Target: putative Fe2+/Zn2+ uptake regulation protein from Microthrixaceae.

Target sequence: MSRDRLDELLDDLRRRGGRVTSARRLVLAQLADDPKAHISAEELAERLQGDHPELHLATVYRTLRTLSDLGLVQHVHLGHGPAVYHLAEHHHGHVQCSECGRVFGLDHGVVDRLRNDLLIAHGFEIDDLHFALTGRCEACRSAKQDR

Starting minibinder sequence: SPEEIVRELAKALVREARRRGASLEELYALLSELIRILDRAGMPDEALNVAFKYAMAVYREIRERRRRRRR

Modelled complex:
């Protein structure tokens, strides 16, 4: 867990008018520990309940909703599957497997290189927005080979 | 009690979804919508946790089936 990253998130929470509560700190700490994670409220609660069995799933859900309302967290729907939550970022892109429907966030470096390449090669400047590309994930590619 | 009301709502939702042949993913989406409605209605955490118990059971089954397909 990066202490600098968590401290930045807590400062941002304060700037947006939010109080730092125990639940909010714990949720942000989990997200900061794996900033590429796309995690459901249920999975997040399971992770936190190991050390904090008093945290109810409803509390985690409402904490995520509050952080989302303040703009620190976003969610992505997986078709008809569970919503997953992640830290809000300006250059976050997504790829989705067309076979299993899993959604993966793209690294900032990957998105930055795509942005630069589109600008240089085509004079096209992409907006600061979330986008999704479709394809096949490694698991589904491997499964097709085994058929 | 609020917990009992939510329990009966969740059970009815599961029964209806099964009667219609809904997928586990579709059932999870319906339970998630119930949770959002209960949250907006201001239901206490204890009642909301009842709905989450049903959603968690469905979610675990979804993960188990996906794990089995990939072995």

All structures and binding effects here are predicted by computation, and none is measured in an experiment.

## Variant 1: Y28F, M43P, F52L, R60L

The binder's Tyr28 rests against target Gly81 and Pro82, its Met43 backbone hydrogen-bonds to target Arg62, and its Phe52 covers target Leu57, Ala58 and Tyr61. Binder Arg60 has no regular partner. What happens when all four change?

Result: The variant is predicted to bind far worse, and the starting design stays. No reliable bound arrangement emerges. Proline may distort the loop that meets target Arg62, but the four effects cannot be separated.

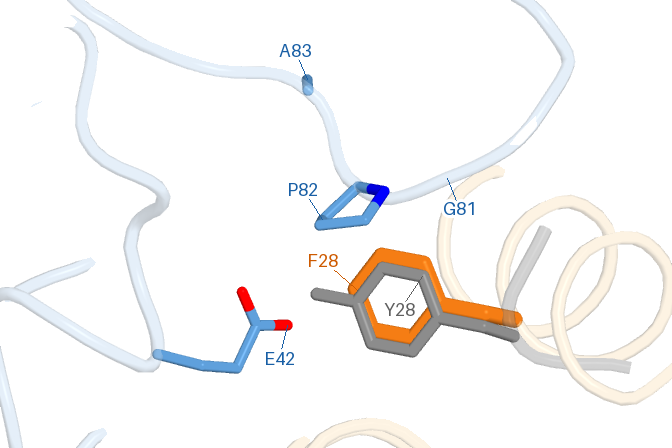
Y28F beside target Glu42, Gly81, Pro82 and Ala83, with the old side chain in gray, the new one in orange and target residues in blue. In every panel, a dashed line is a polar contact in that particular model; the description keeps to bonds found in a majority of the models.

## Variant 2: E25D, D45R, L48S, F52L

Binder Glu25 touches target His80. In the binder's third helix, Asp45 contacts target Ala58, hydrogen-bonds to Thr59 and forms a salt bridge with Arg62, while Leu48 and Phe52 lie across the same target helix. How do these substitutions fare?

Result: Predicted binding is far worse, so none is kept. The binder's position becomes uncertain. Plausibly, its Arg45 repels target Arg62 and its small, polar Ser48 gives up hydrophobic contact.

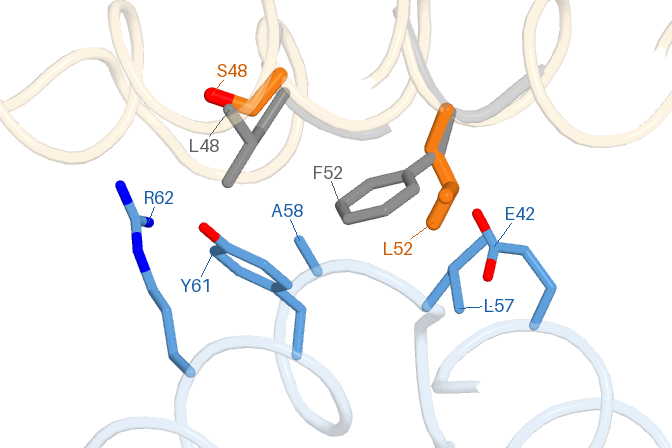
F52L and L48S, overlaid on the earlier design's pose, with target Glu42, Leu57, Ala58, Tyr61 and Arg62.

## Variant 3: I35L

Ile35, in the binder's second helix, sits against the ring of target Tyr61. What does its isomer leucine do there?

Result: This variant is predicted to bind worse and is set aside. Binder Leu35 only grazes the ring. Isoleucine branches closer to the backbone, which probably puts its bulk where the tyrosine can reach it.

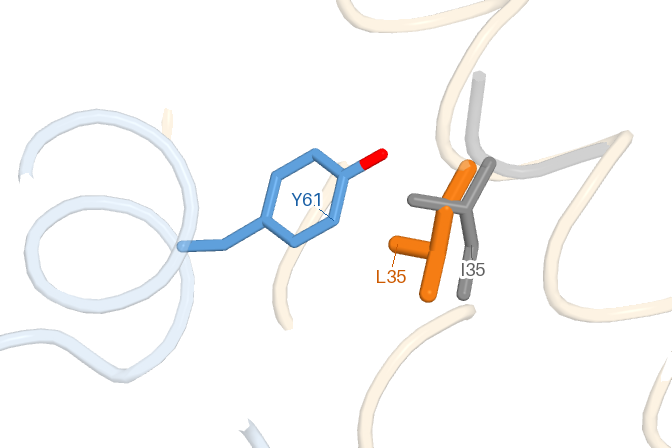
I35L next to target Tyr61.

## Variant 4: I35E, N49S

Binder Ile35 contacts target Tyr61, and binder Asn49 hydrogen-bonds to the backbone of target Ala58. What follows from an acid at the first position and a shorter polar group at the second?

Result: The pair is predicted to bind worse, leaving the starting design ahead. No dependable complex is modelled. Glutamate may be a poor partner for the aromatic ring, and serine may be too short to reach the backbone.

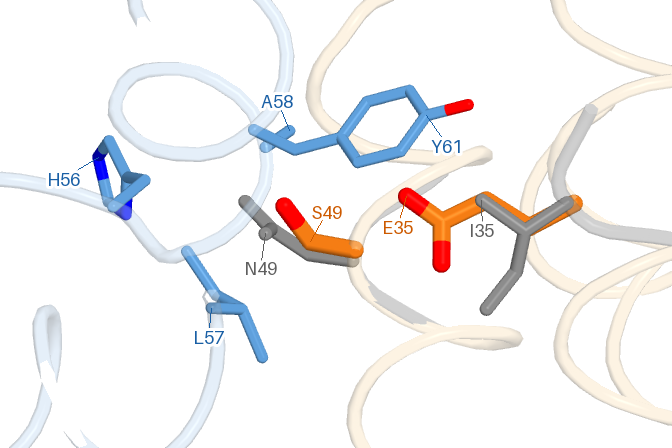
I35E and N49S, placed on the earlier design's pose, with target His56, Leu57, Ala58 and Tyr61.

## Variant 5: A55R

Ala55, in the binder's third helix, makes no consistent contact with the target. How does a long, positive side chain affect the prediction?

Result: The variant is predicted to bind better and becomes the best design so far. Binder Arg55 forms a salt bridge with target Glu42, likely the main benefit, since it pairs with a charge that alanine cannot reach. Binder Ala29 also gains contact with target His80, and binder Asn49 with target His56 and Ala58.

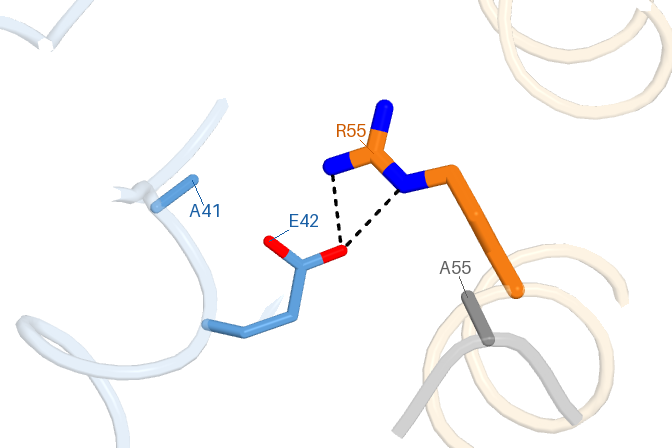
A55R near target Ala41 and Glu42.

## Variant 6: K53Q

Binder Lys53 is in the same helix and has no lasting target contact. What is the effect of removing its charge?

Result: Predicted binding is about the same, and lysine stays. Glutamine finds no partner either, which probably explains the indifference.

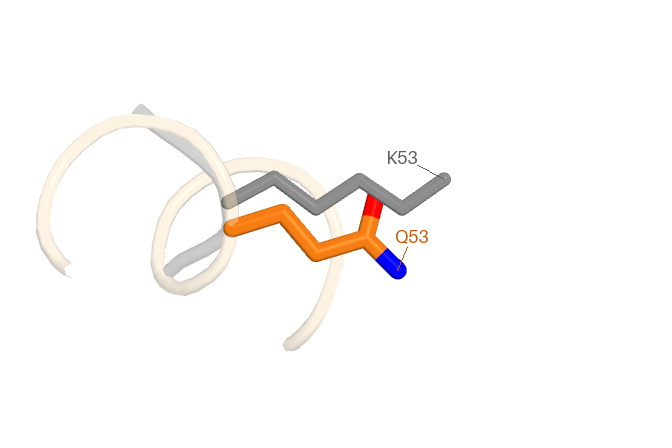
K53Q, with no target residue close enough to be drawn.

## Variant 7: P2D, A29D, I35V, R71Q

Binder Ala29 touches target His80, and binder Ile35 meets target Tyr61. Pro2 and Arg71, at the binder's two ends, have no stable contacts. Where does this combination land?

Result: It is predicted to bind better, and all four substitutions join the best design so far. Binder Asp29 hydrogen-bonds to target His80 and the Gly81 backbone. Binder Val35 keeps the Tyr61 contact, binder Asp39 settles against target Arg65, and the ends remain free. The new hydrogen bonds are the likeliest explanation, although A29D is not tested alone.

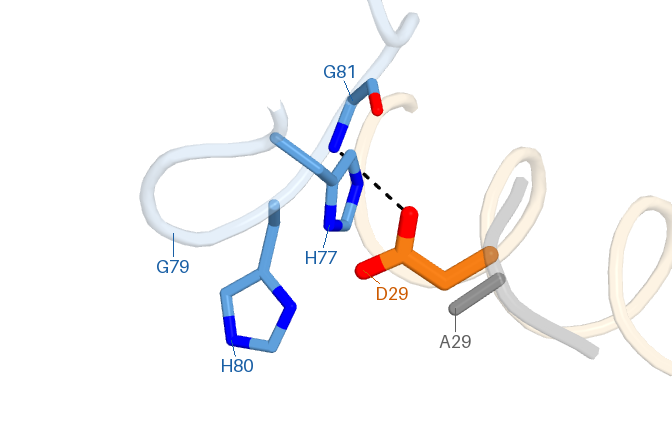
A29D with target His77, Gly79, His80 and Gly81.

## Variant 8: L48V

Binder Leu48 lies against target Ala58 and Arg62. How does a shorter hydrophobic side chain compare?

Result: Valine is predicted to bind worse, so leucine remains. Binder Val48 reaches target Ala58 but not Arg62, and binder Asn49 loses its packing against Ala58. The position seems to need enough length to span both target residues.

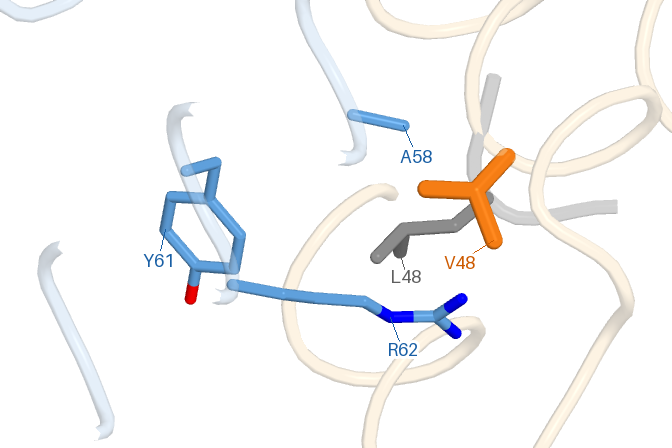
L48V beside target Ala58, Tyr61 and Arg62.

## Variant 9: V35T, D39K, R55I, Y59A

Binder Val35 touches target Tyr61, binder Asp39 forms salt bridges with target Arg62 and Arg65, and binder Arg55 pairs with target Glu42. The binder's Tyr59 hydrogen-bonds to target Ser40 and contacts Glu42 and Pro82. What does replacing all four do?

Result: The prediction is for far worse binding, and the variant is dropped. It has no trustworthy placement on the target. Lysine would face two positive arginines, isoleucine cannot form a salt bridge, and alanine removes a broad ring. Any of these could contribute.

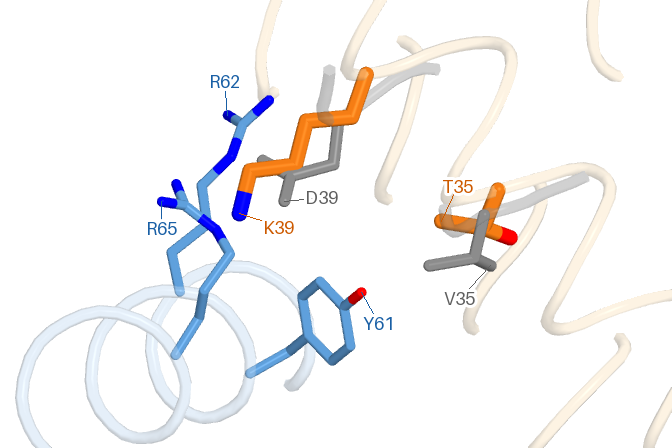
D39K and V35T, superimposed on the earlier design's pose, with target Tyr61, Arg62 and Arg65.

## Variant 10: L48Y, Y59F, I62T, R66K

Binder Leu48 contacts target Ala58 and Arg62, while binder Tyr59 meets target Ser40, Glu42 and Pro82. The binder's Ile62 brushes target Pro82, and its Arg66 touches target Gly101. How does this set compare?

Result: It is predicted to bind far worse and is discarded. In the binder, Tyr48 adds contact with target Tyr61, Phe59 loses the hydrogen bond to target Ser40, Thr62 loses its contact and Lys66 only skims the target. Binder Asp39 also loses packing against target Tyr61 and Arg65, and binder Glu25 against Gly81. Bulky Tyr48 may displace its neighbours, though its effect is not isolated.

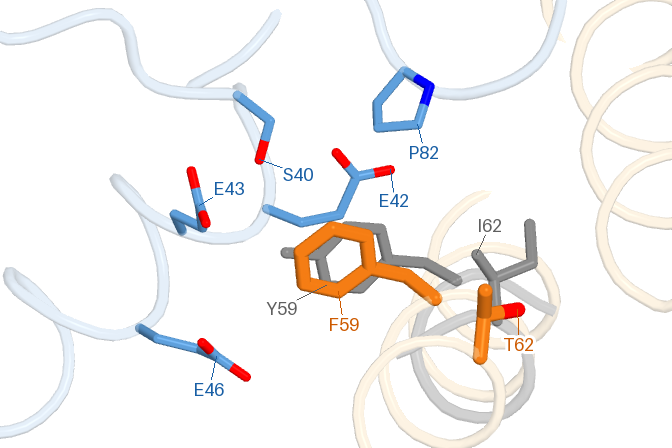
Y59F and I62T with target Ser40, Glu42, Glu43, Glu46 and Pro82.

## Variant 11: D45N, F52L

Binder Asp45 touches target Ala58 and forms a salt bridge with Arg62. Binder Phe52 covers target Leu57, Ala58 and Tyr61. What comes of a neutral amide and a smaller hydrophobic group?

Result: Together they are predicted to bind better, and both enter the best design so far. Binder Asn45 hydrogen-bonds to target Arg62, and Leu52 keeps all three of phenylalanine's partners. Binder Asn49 gains a hydrogen bond to the target's Leu57 backbone, and binder Ile62 now rests on target Pro82. The helix may seat more snugly, but neither substitution can take sole credit. F52L also appears in variants 1 and 2, suggesting that its companions cause those losses.

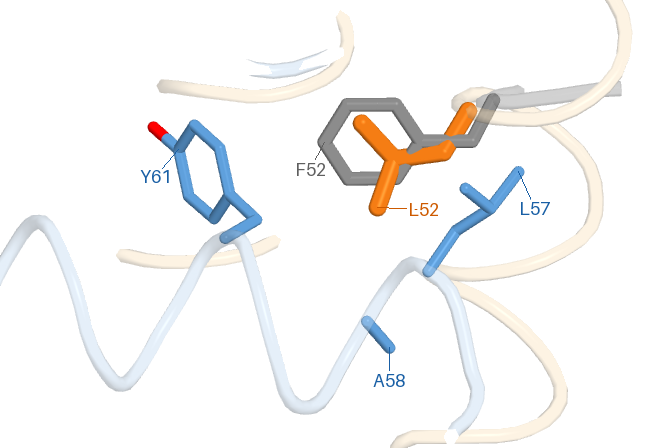
F52L against target Leu57, Ala58 and Tyr61.

## Variant 12: V35I

Binder Val35 contacts target Tyr61. What happens when the original isoleucine returns?

Result: There is little change in predicted binding, and valine is retained. Isoleucine makes the same contact. Both branch near the backbone, unlike leucine, so shape appears to matter more here than one extra carbon.

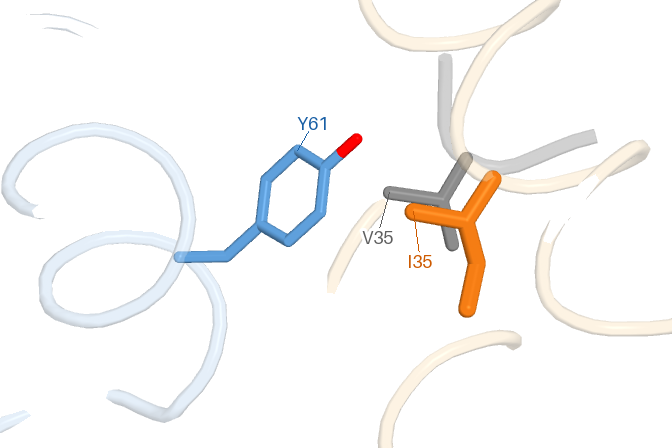
V35I beside target Tyr61.

## Variant 13: R60K

Binder Arg60 now forms a salt bridge with target Glu46. How does another positive residue perform?

Result: The variant is predicted to bind about as well, and arginine stays. Binder Lys60 makes only glancing contact with Glu46, so this particular bridge seems to contribute little.

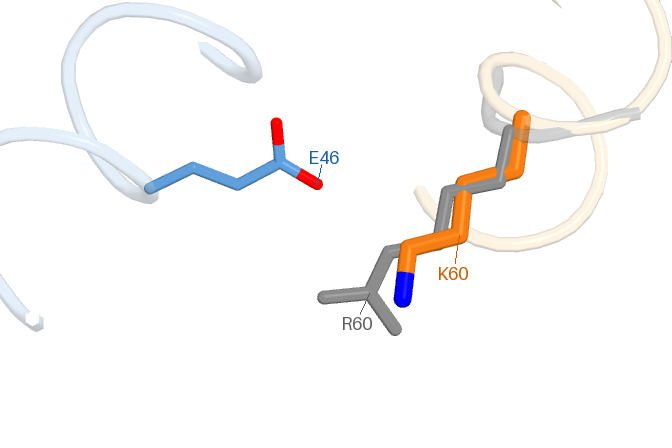
R60K near target Glu46.

## Variant 14: E25L, Y59D

Binder Glu25 lies against target His80 and Gly81, and binder Tyr59 against target Ser40, Glu42 and Pro82. What does moving the acid from position 25 to 59 do?

Result: Binding is predicted to be far worse, and neither substitution is kept. Binder Asp59 loses Ser40 and Pro82 and sits close to negative target Glu42, while Leu25 retains only His80. Binder Glu26 and Ile62 also lose contact with target His80 and Pro82, respectively. Repulsion and the missing ring are likely causes, though E25L may contribute.

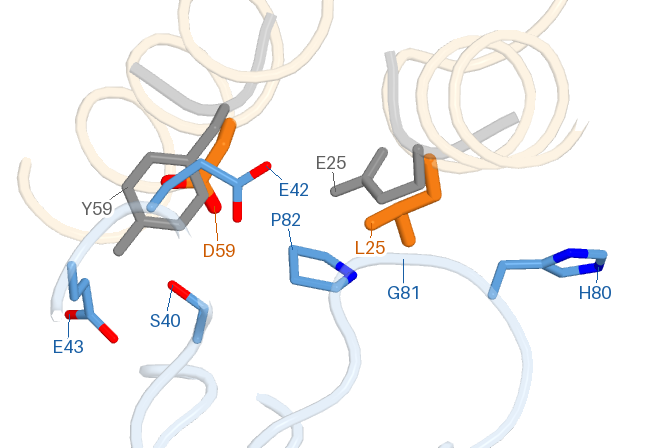
Y59D and E25L with target Ser40, Glu42, Glu43, His80, Gly81 and Pro82.

## Variant 15: M43Q

Met43, in a binder loop, hydrogen-bonds through its backbone to target Arg62. What difference does a polar side chain make?

Result: Predicted binding is essentially unchanged, and methionine remains. Glutamine preserves the bond, presumably because the side chain takes no part in it.

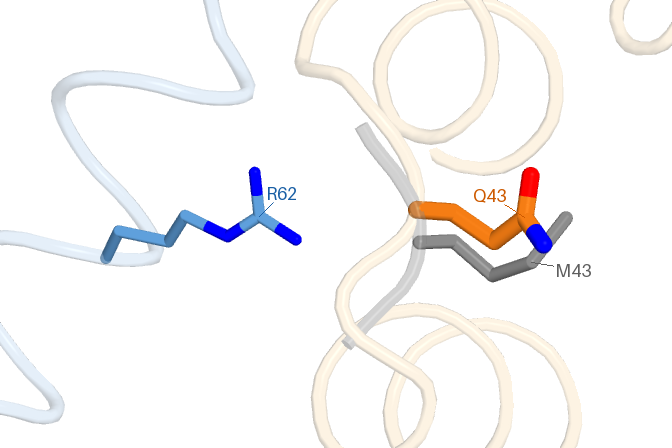
M43Q next to target Arg62.

## Variant 16: I62L

Binder Ile62 rests against target Pro82. How does leucine fare here?

Result: The two are predicted to bind about equally, so isoleucine stays. Leucine also meets Pro82, suggesting that this contact tolerates either branching pattern.

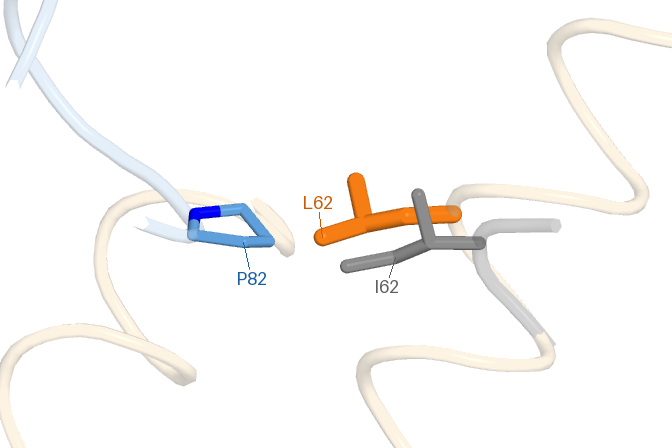
I62L beside target Pro82.

## Variant 17: D29Q, K53V

Binder Asp29 hydrogen-bonds to target His80 and the Gly81 backbone, while binder Lys53 lightly brushes target Leu57. What follows when both become neutral?

Result: This variant is predicted to bind far worse and is not carried forward. Its bound position is unresolved. Longer, uncharged glutamine may fail to reproduce aspartate's bonds. K53Q makes little difference earlier, which points toward position 29, but valine could also destabilize the binder's helix.

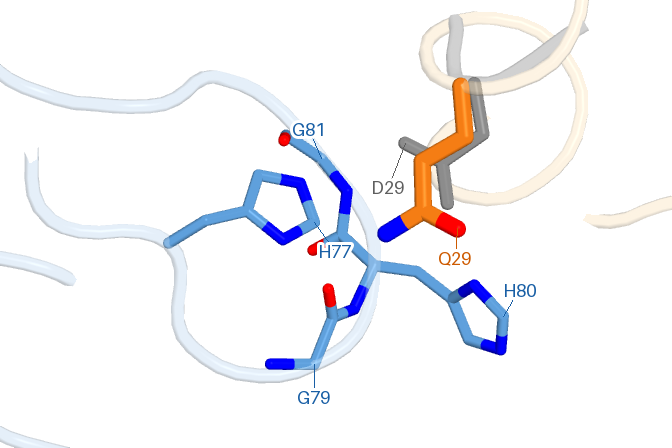
D29Q, mapped onto the earlier design's pose, with target His77, Gly79, His80 and Gly81.

## Variant 18: M43L, Y59F, E61A, R70G

The binder's Met43 backbone bonds to target Arg62, and its Tyr59 hydrogen-bonds to target Ser40 while touching Glu42 and Pro82. Binder Glu61 has no regular partner, and binder Arg70 contacts target Cys100 and Cys140. What is the combined effect?

Result: Predicted binding holds about level, and the best design so far stands. Binder Leu43 keeps the backbone bond, while Ala61 and Gly70 make no sustained contact. Binder Phe59 loses the hydrogen bond but still touches target Ser40, Glu42 and Pro82, and adds Glu43. The ring probably matters more than the hydroxyl, making Y59F an unlikely main cause of the loss in variant 10.

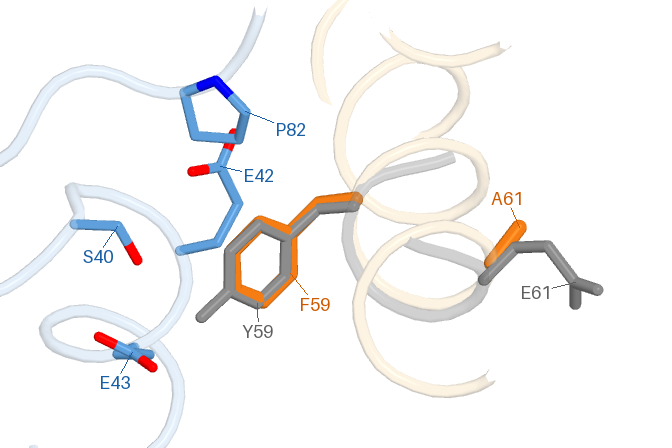
Y59F and E61A with target Ser40, Glu42, Glu43 and Pro82.

## The final design

The overall best is variant 11, carrying P2D, A29D, I35V, D45N, F52L, A55R and R71Q. It is predicted to bind far better than the starting design, with a confidently modelled interface.

Final sequence: SDEEIVRELAKALVREARRRGASLEELYDLLSELVRILDRAGMPNEALNVALKYRMAVYREIRERRRRRRQ

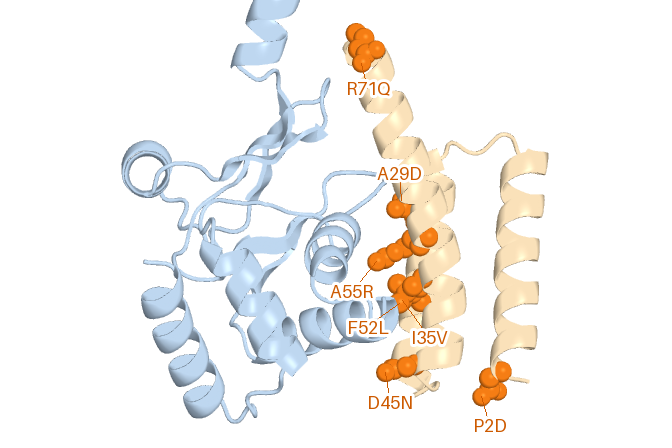
The final complex, with the target in pale blue, the binder in pale orange and side chains that differ from the start as orange spheres.

## What this target wants

Along the target helix containing Leu57, Ala58, Tyr61 and Arg62, the predictions favor well-fitted hydrophobic groups: valine or isoleucine at binder position 35, and leucine at 48 and 52. The best design surrounds these with binder Asp39, facing target Arg62 and Arg65, and with hydrogen bonds from binder Asn45 and Asn49.

Near target Glu42 and Pro82, they favor arginine at binder position 55 and an aromatic ring at 59. At the target's His80 and Gly81 loop, they favor aspartate at binder position 29. Binder positions 43, 60 and 62 tolerate some variation.

The predictions disfavor leucine at binder position 35 and valine at 48. They also suggest avoiding like charges across the interface, namely positive residues at binder positions 39 or 45 and an acid at 59, although that evidence comes only from combined substitutions.